The target is the HTH-type transcriptional activator HxlR.

Target sequence: MSTEWTVFSAKCPSRASLARIANKWTAMIVVLLHEQPMRFGELHGRVEGITKKVLVDTLRALERDGMLQRETGDDGHARYGLTPLGRTLHEPLQALRLWAELHVDDVRESQERYDDAVDERVLGGA

Starting minibinder sequence: SIEDMTEGEKVDLAFEIIEEILEERGEPEEADDAFGLFVTGEYTAADIIRLYEEHKDELIAIIEAALAQ

The predicted pose of the binder on its target:
Amino acid sequence: MSTEWTVFSAKCPSRASLARIANKWTAMIVVLLHEQPMRFGELHGRVEGITKKVLVDTLRALERDGMLQRETGDDGHARYGLTPLGRTLHEPLQALRLWAELHVDDVRESQERYDDAVDERVLGGA
Amino acid sequence: SIEDMTEGEKVDLAFEIIEEILEERGEPEEADDAFGLFVTGEYTAADIIRLYEEHKDELIAIIEAALAQ
């Protein structure tokens, strides 16, 4: 009889994993590392706006979860690469990334309509 | 002082310290390898800053040992 885990149970460990995986920095890092193992500086340069502290924290969390590991490249330098478990994350995270990129204009238009409607209610409509 | 710095500022400074040391030693390309080892958590950014200020030769030895692995 298998243990039934569900994200809808407050005590399910999958909630922590889901929250970590849903993190935008995690998604970007996993998508990049699917291309090839990368050095810290390469990851930092590829992800505009990530701070070194956030990158350190993100890499540590993913390493602790078994999603990536440090490995020595052919040039003798250390790189971060996806483990077999980490590779299983690429497809769902790539789908989320592509959805976000495809729908930028739709989301922005909705936000503008919402913000205009809020201004109408607050200002009493002009 | 280090007590007034955010964690992000400490990490930035620790990065600069390691880069400066390795640049002075003719190995600027090794900084990523050395700094990446702090991801494993053995040394904090604050540890690096204090070692640089108080025990620079020990910090250099730590960096060299990390690169040798």

All structures and binding effects described here are predicted by computation, and none has been measured.

## Variant 1: E30Y

Following E30Y, in binder helix 2, the complex shows greatly improved predicted binding. The starting design cannot be placed reliably on the target, whereas the variant adopts a defined position with Y30 against target H77. An aromatic ring plausibly offers the histidine a better packing surface than a flexible glutamate does. E30Y is carried forward.

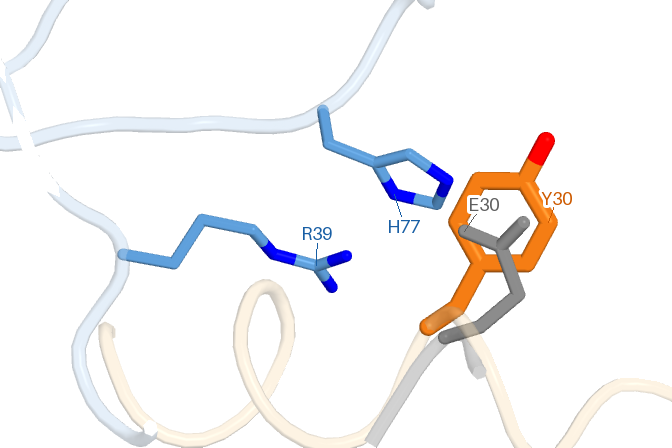
E30Y with target R39 and H77, showing the old side chain in gray, the new one in orange and target residues in blue. Each close-up shows one of several predicted models, with close polar atoms joined by dashes; the description keeps to bonds found in a majority of the models.

## Variant 2: V39W

The predicted affinity of the V39W variant, set against the best design so far, comes out far behind. On binder helix 2, V39 nestles against target L59, R60 and Y80, and its backbone hydrogen-bonds to R60. With tryptophan, no dependable binding mode emerges, suggesting that the indole is too large for this site. V39 is retained.

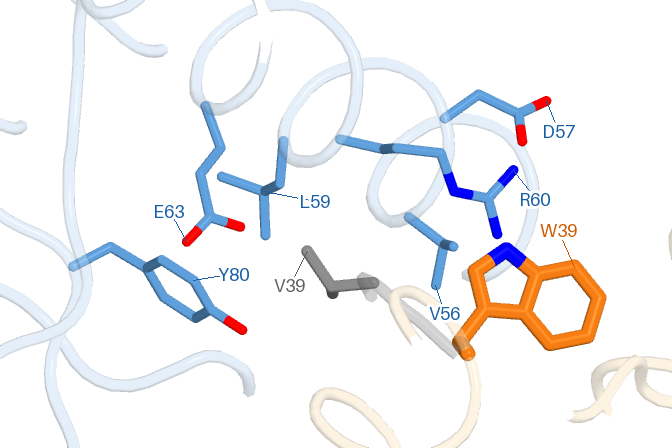
V39W overlaid on the earlier design's pose, with target V56, D57, L59, R60, E63 and Y80.

## Variant 3: V39M

Versus the best design so far, the V39M variant is predicted to be the weaker binder. Methionine keeps the backbone hydrogen bond to target R60 but trades packing against L59, R60 and Y80 for contact with V56. Binder F15 and F38 both lose target V56, and the F38 backbone loses its bond to R60. The longer side chain appears to unsettle its neighbors, and V39 stays.

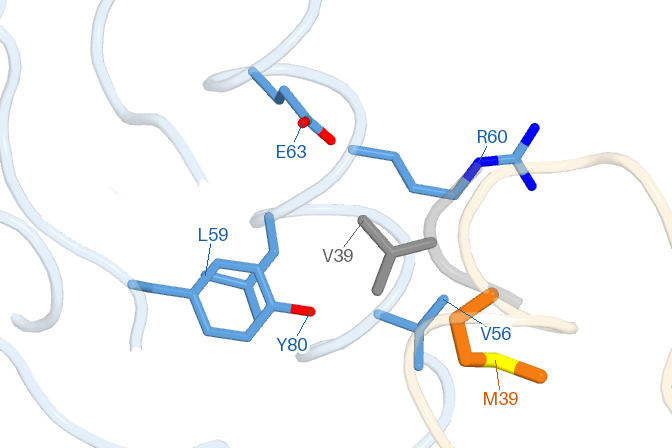
V39M with target V56, L59, R60, E63 and Y80.

## Variant 4: G36D

Following G36D, the complex shows severely impaired binding in the prediction. G36, on binder helix 2, only grazes target R70 and Y80, and the aspartate variant has no well-defined placement. Although a carboxylate could in principle pair with the arginine, there may be too little room for a side chain. The mutation is dropped.

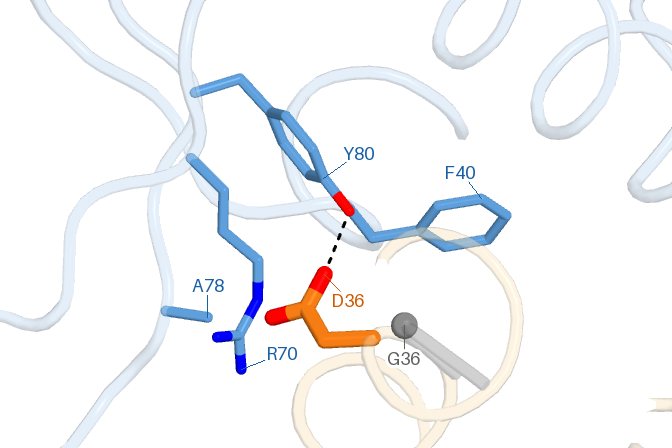
G36D with target F40, R70, A78 and Y80.

## Variant 5: G8E

The computed affinity of the G8E variant comes out ahead of that of the best design so far. G8, on binder helix 1, makes only glancing contact with target K53. Glutamate lies against target T51 and K53 and hydrogen-bonds to T51, and its charge should suit the nearby lysine. These gains seem to outweigh the loss of packing between binder D32 and target R39. G8E is carried forward with E30Y.

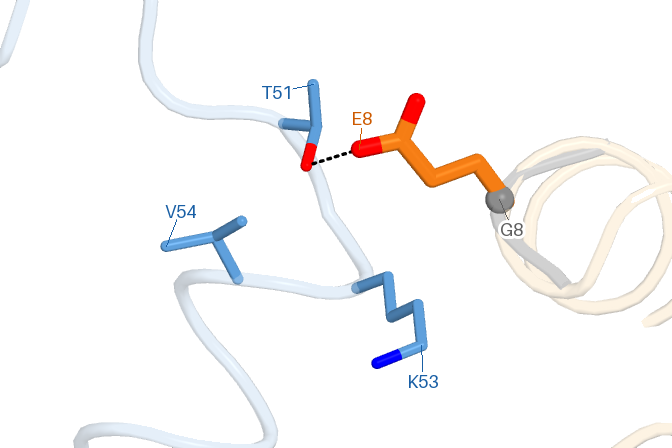
G8E with target T51, K53 and V54.

## Variant 6: D12S

Versus the best design so far, now G8E+E30Y, the D12S variant is expected to bind more weakly. D12, on binder helix 1, just brushes target K52, while serine makes no persistent contact. So marginal a contact does not fully explain the result, though losing longer-range attraction to the lysine may contribute. D12 is retained.

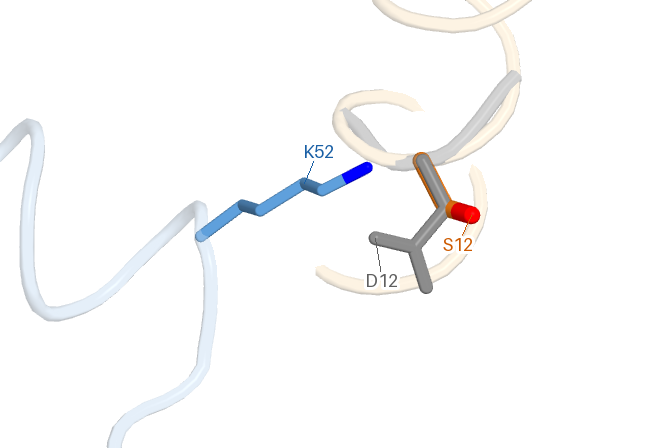
D12S with target K52.

## Variant 7: D32E

Following D32E, modelled binding is greatly impaired. D32, on binder helix 2, forms a salt bridge with target R39, rests against F40 and hydrogen-bonds to the G41 backbone. Glutamate preserves only the salt bridge. Because the charge is unchanged, the likely cause is the extra methylene, which would move the carboxylate out of position for the backbone bond. D32 stays.

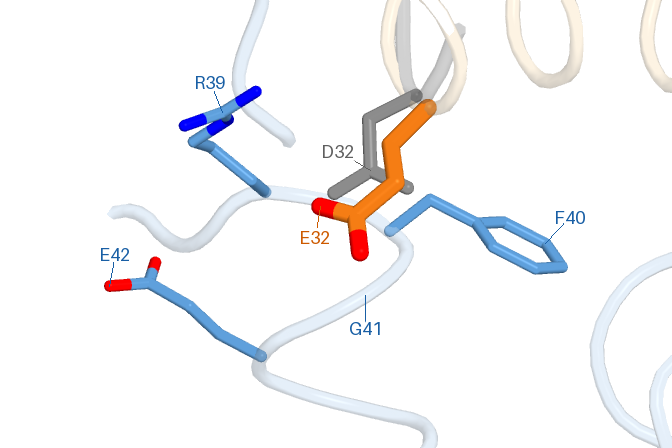
D32E with target R39, F40, G41 and E42.

## Variant 8: F15Y

The predicted affinity of the F15Y variant falls far behind that of the best design so far. From binder helix 1, F15 contacts target F40, K52 and V56, of which tyrosine keeps only K52. Binder F35 and V39 gain contact with target V56, but binder F38 loses it, and the salt bridge from binder D32 to target R39 disappears. The added hydroxyl probably fits poorly in these largely nonpolar surroundings. F15 is retained.

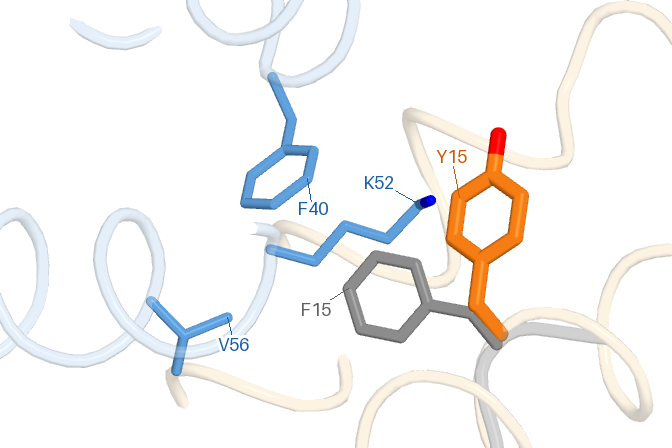
F15Y with target F40, K52 and V56.

## Variant 9: F38L

Versus the best design so far, the F38L variant is predicted to be the stronger binder. At this position on binder helix 2, both residues lie against target V56 and make a backbone hydrogen bond to R60. The difference appears at neighboring binder V39, which gains contact with target F40 and V56. The smaller leucine may let the helix seat more closely. F38L is carried forward.

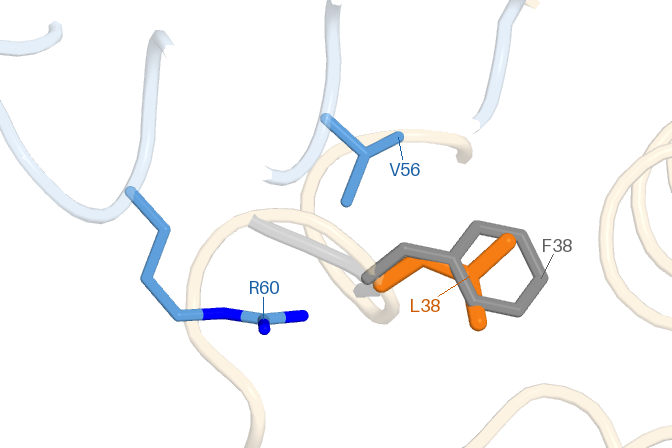
F38L with target V56 and R60.

## Variant 10: G36Y

Following G36Y, the complex shows much poorer predicted binding than with the best design so far, now G8E+E30Y+F38L. Glycine skims target R70 and Y80, but with tyrosine the binder's position becomes uncertain. Since a small acid and a large aromatic have the same effect, lack of space is the simplest interpretation. G36 stays.

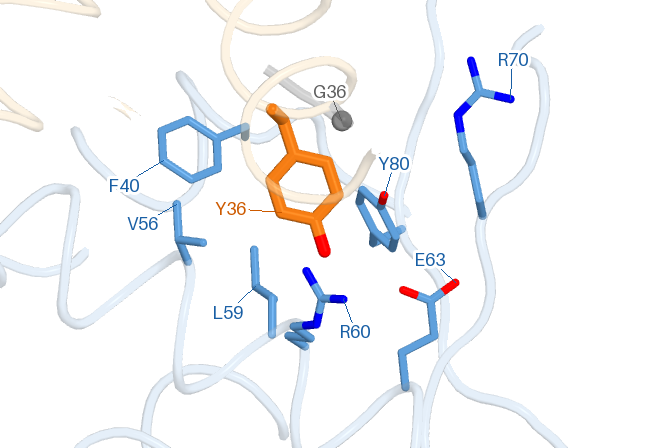
G36Y with target F40, V56, L59, R60, E63, R70 and Y80.

## Variant 11: V11A

The modelled affinity of the V11A variant, set against the best design so far, comes out far behind. V11, on binder helix 1, sits against target K52 and K53, while alanine reaches only K53. Lysines offer a nonpolar stretch below their charged tips, and alanine is probably too short to cover both. V11 is retained.

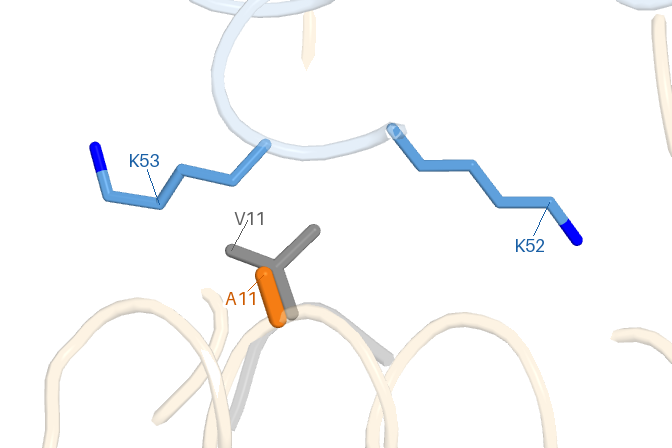
V11A with target K52 and K53.

## Variant 12: F15Q

Versus the best design so far, the F15Q variant is expected to be a much weaker binder. Glutamine stays against target K52 and hydrogen-bonds to it, but gives up F40 and V56. Binder V39 also loses target F40, and the backbones of binder D33 and L38 lose their bonds to target R70 and R60, respectively.

In exchange, binder D12 forms a salt bridge with target K52, binder D33 meets target A78, and the binder G36 backbone bonds to target Y80. These mostly polar gains apparently cannot replace the nonpolar packing. F15 stays.

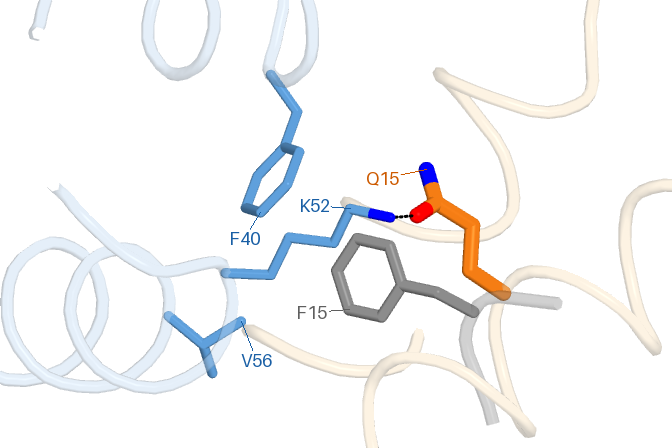
F15Q with target F40, K52 and V56.

## Variant 13: D32P

Following D32P, computed binding is sharply impaired. Proline lacks both the salt bridge to target R39 and the bond to the G41 backbone, and is left in faint contact with F40 and G41. The binder shifts, so that its E8 leaves target K53 and its F15 leaves target F40 and V56. Binder F35 and T40 now meet target V56, and T40 hydrogen-bonds to target R70. Loss of the carboxylate, perhaps compounded by strain in the helix, is the likely cause. D32 is retained.

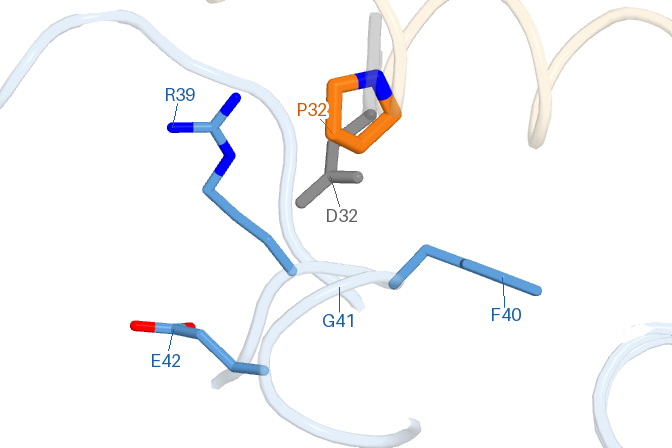
D32P with target R39, F40, G41 and E42.

## Variant 14: V39W

The predicted affinity of the V39W variant, this time built on G8E+E30Y+F38L, comes out far behind that of the best design so far. Valine here contacts target F40, V56, L59 and Y80. Tryptophan lies against V56 and R60 and keeps the backbone bond to R60, but loses F40, L59 and Y80. Binder D33 also loses its backbone bond to target R70. Like methionine, tryptophan seems unable to occupy the space that valine fills, and V39 stays.

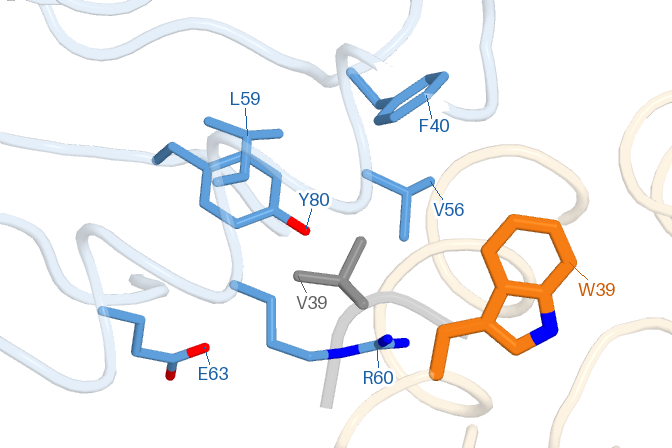
V39W with target F40, V56, L59, R60, E63 and Y80.

## Variant 15: F35Y

Versus the best design so far, the F35Y variant is predicted to bind far more weakly. F35, on binder helix 2, rests against target F40, and with tyrosine no reliable arrangement of the complex is found. The hydroxyl may clash, or may be buried without a hydrogen-bonding partner. F35 is retained.

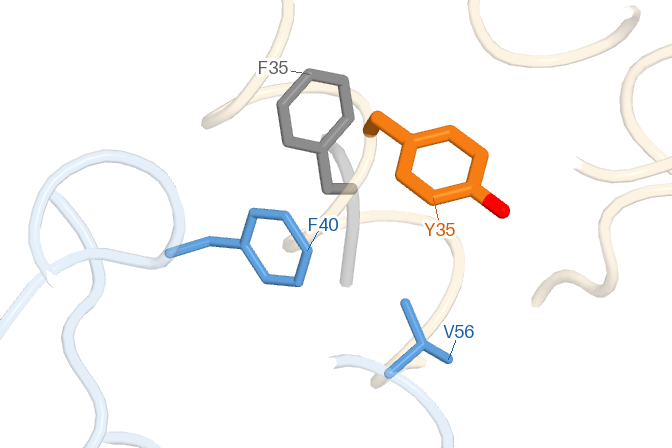
F35Y with target F40 and V56.

## Variant 16: D33L

Following D33L, the complex shows greatly impaired predicted binding. D33, on binder helix 2, forms a salt bridge with target R39, lies against H77, and hydrogen-bonds to H77 and the A78 backbone. Its own backbone bonds to target R70. The leucine variant has no settled position on the target, probably because a hydrocarbon side chain cannot sustain this polar network. D33 stays.

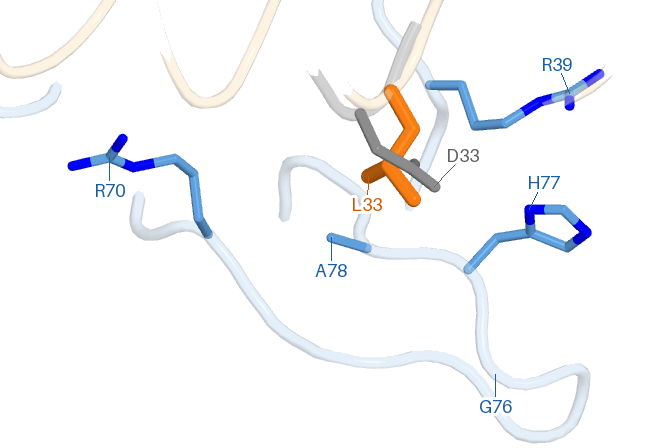
D33L with target R39, R70, G76, H77 and A78.

## Variant 17: F15I

The computed affinity of the F15I variant, set against the best design so far, comes out about even. Isoleucine loses target V56 but keeps F40 and K52, and binder D33 gains contact with target A78. Taken with tyrosine and glutamine, which both lose F40, this suggests that nonpolar contact with F40 matters more than aromaticity. The mutation is not carried forward.

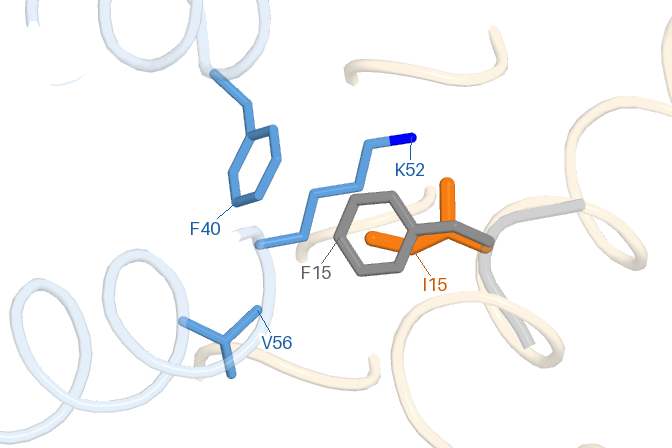
F15I with target F40, K52 and V56.

## Variant 18: V11W

Versus the best design so far, the V11W variant is expected to be much the weaker binder. Valine fits against target K52 and K53, whereas tryptophan leaves the binding mode unresolved. Together with the alanine result, this points to a site that needs a side chain of intermediate size. V11 is retained.

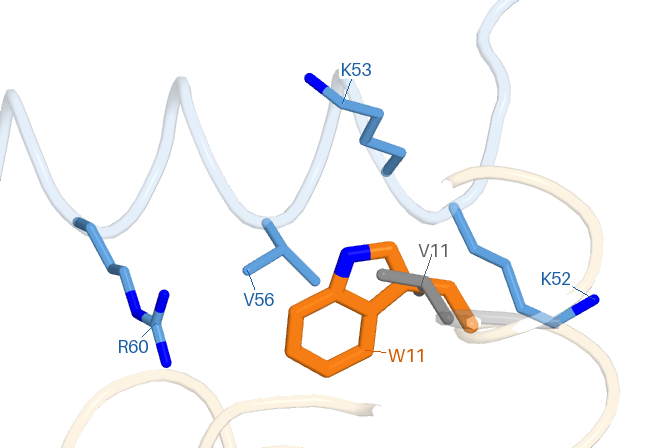
V11W with target K52, K53, V56 and R60.

## Variant 19: D33R

Following D33R, modelled binding is impaired. Arginine lies along target T72, G76 and A78 and hydrogen-bonds to the G76 backbone, replacing the aspartate's polar network. Binder Y30 gains contact with target G76, and both binder D32 and the E29 backbone bond to target H77.

However, the binder E29 backbone loses its bond to target R39, binder D32 loses its bond to target G41, and binder V39 leaves target V56. The new contacts may partly offset the missing salt bridge to R39, which would explain a smaller penalty than with leucine. D33 stays.

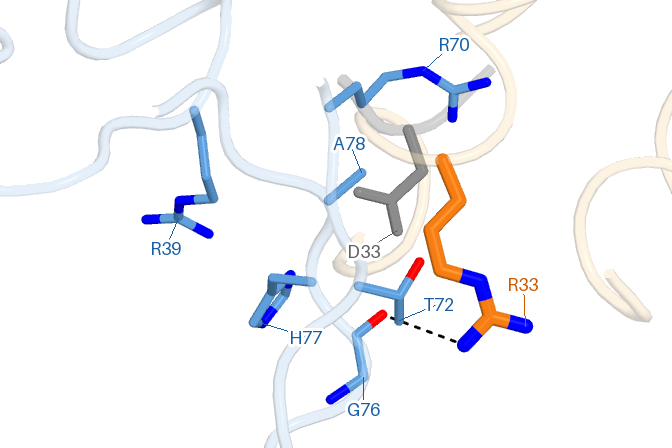
D33R with target R39, R70, T72, G76, H77 and A78.

## Final design and target preferences

The best design overall is G8E+E30Y+F38L, which has a confidently modelled interface and is predicted to bind far better than the starting design.

Final sequence: SIEDMTEEEKVDLAFEIIEEILEERGEPEYADDAFGLLVTGEYTAADIIRLYEEHKDELIAIIEAALAQ

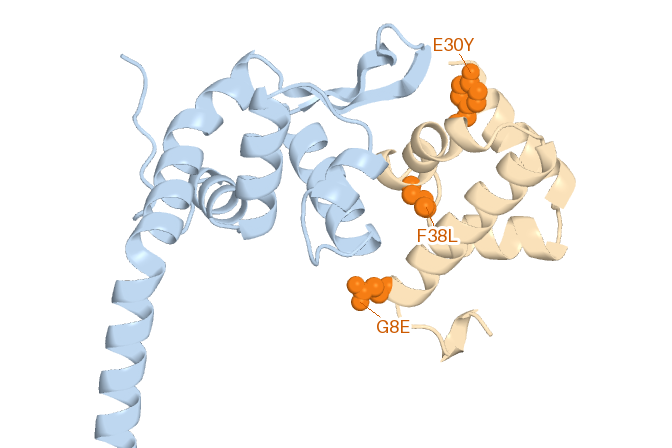
The whole final complex, with the target in pale blue, the binder in pale orange and the side chains changed by G8E+E30Y+F38L as orange spheres.

The predictions favor a binder with a compact nonpolar center flanked by acidic residues. In the center, binder F15, F35, L38 and V39 together cover target F40, V56, L59 and Y80, while the backbones of L38 and V39 bond to target R60. The preferred side chains are phenylalanine or isoleucine at position 15, phenylalanine at 35, leucine at 38 and valine at 39, with glycine at 36.

On one flank, the predictions favor aspartates at binder positions 32 and 33, which pair with target R39 and bond to the target backbone at G41 and A78, along with tyrosine at 30 against target H77. On the other, they favor binder E8, V11 and D12 facing target T51, K52 and K53.

The changes to avoid in the binder, according to the predictions, are polar groups at 15 and 35, side chains at 36, larger residues at 39, much smaller or larger residues at 11, and replacement of the aspartates at 12, 32 and 33, including by glutamate at 32.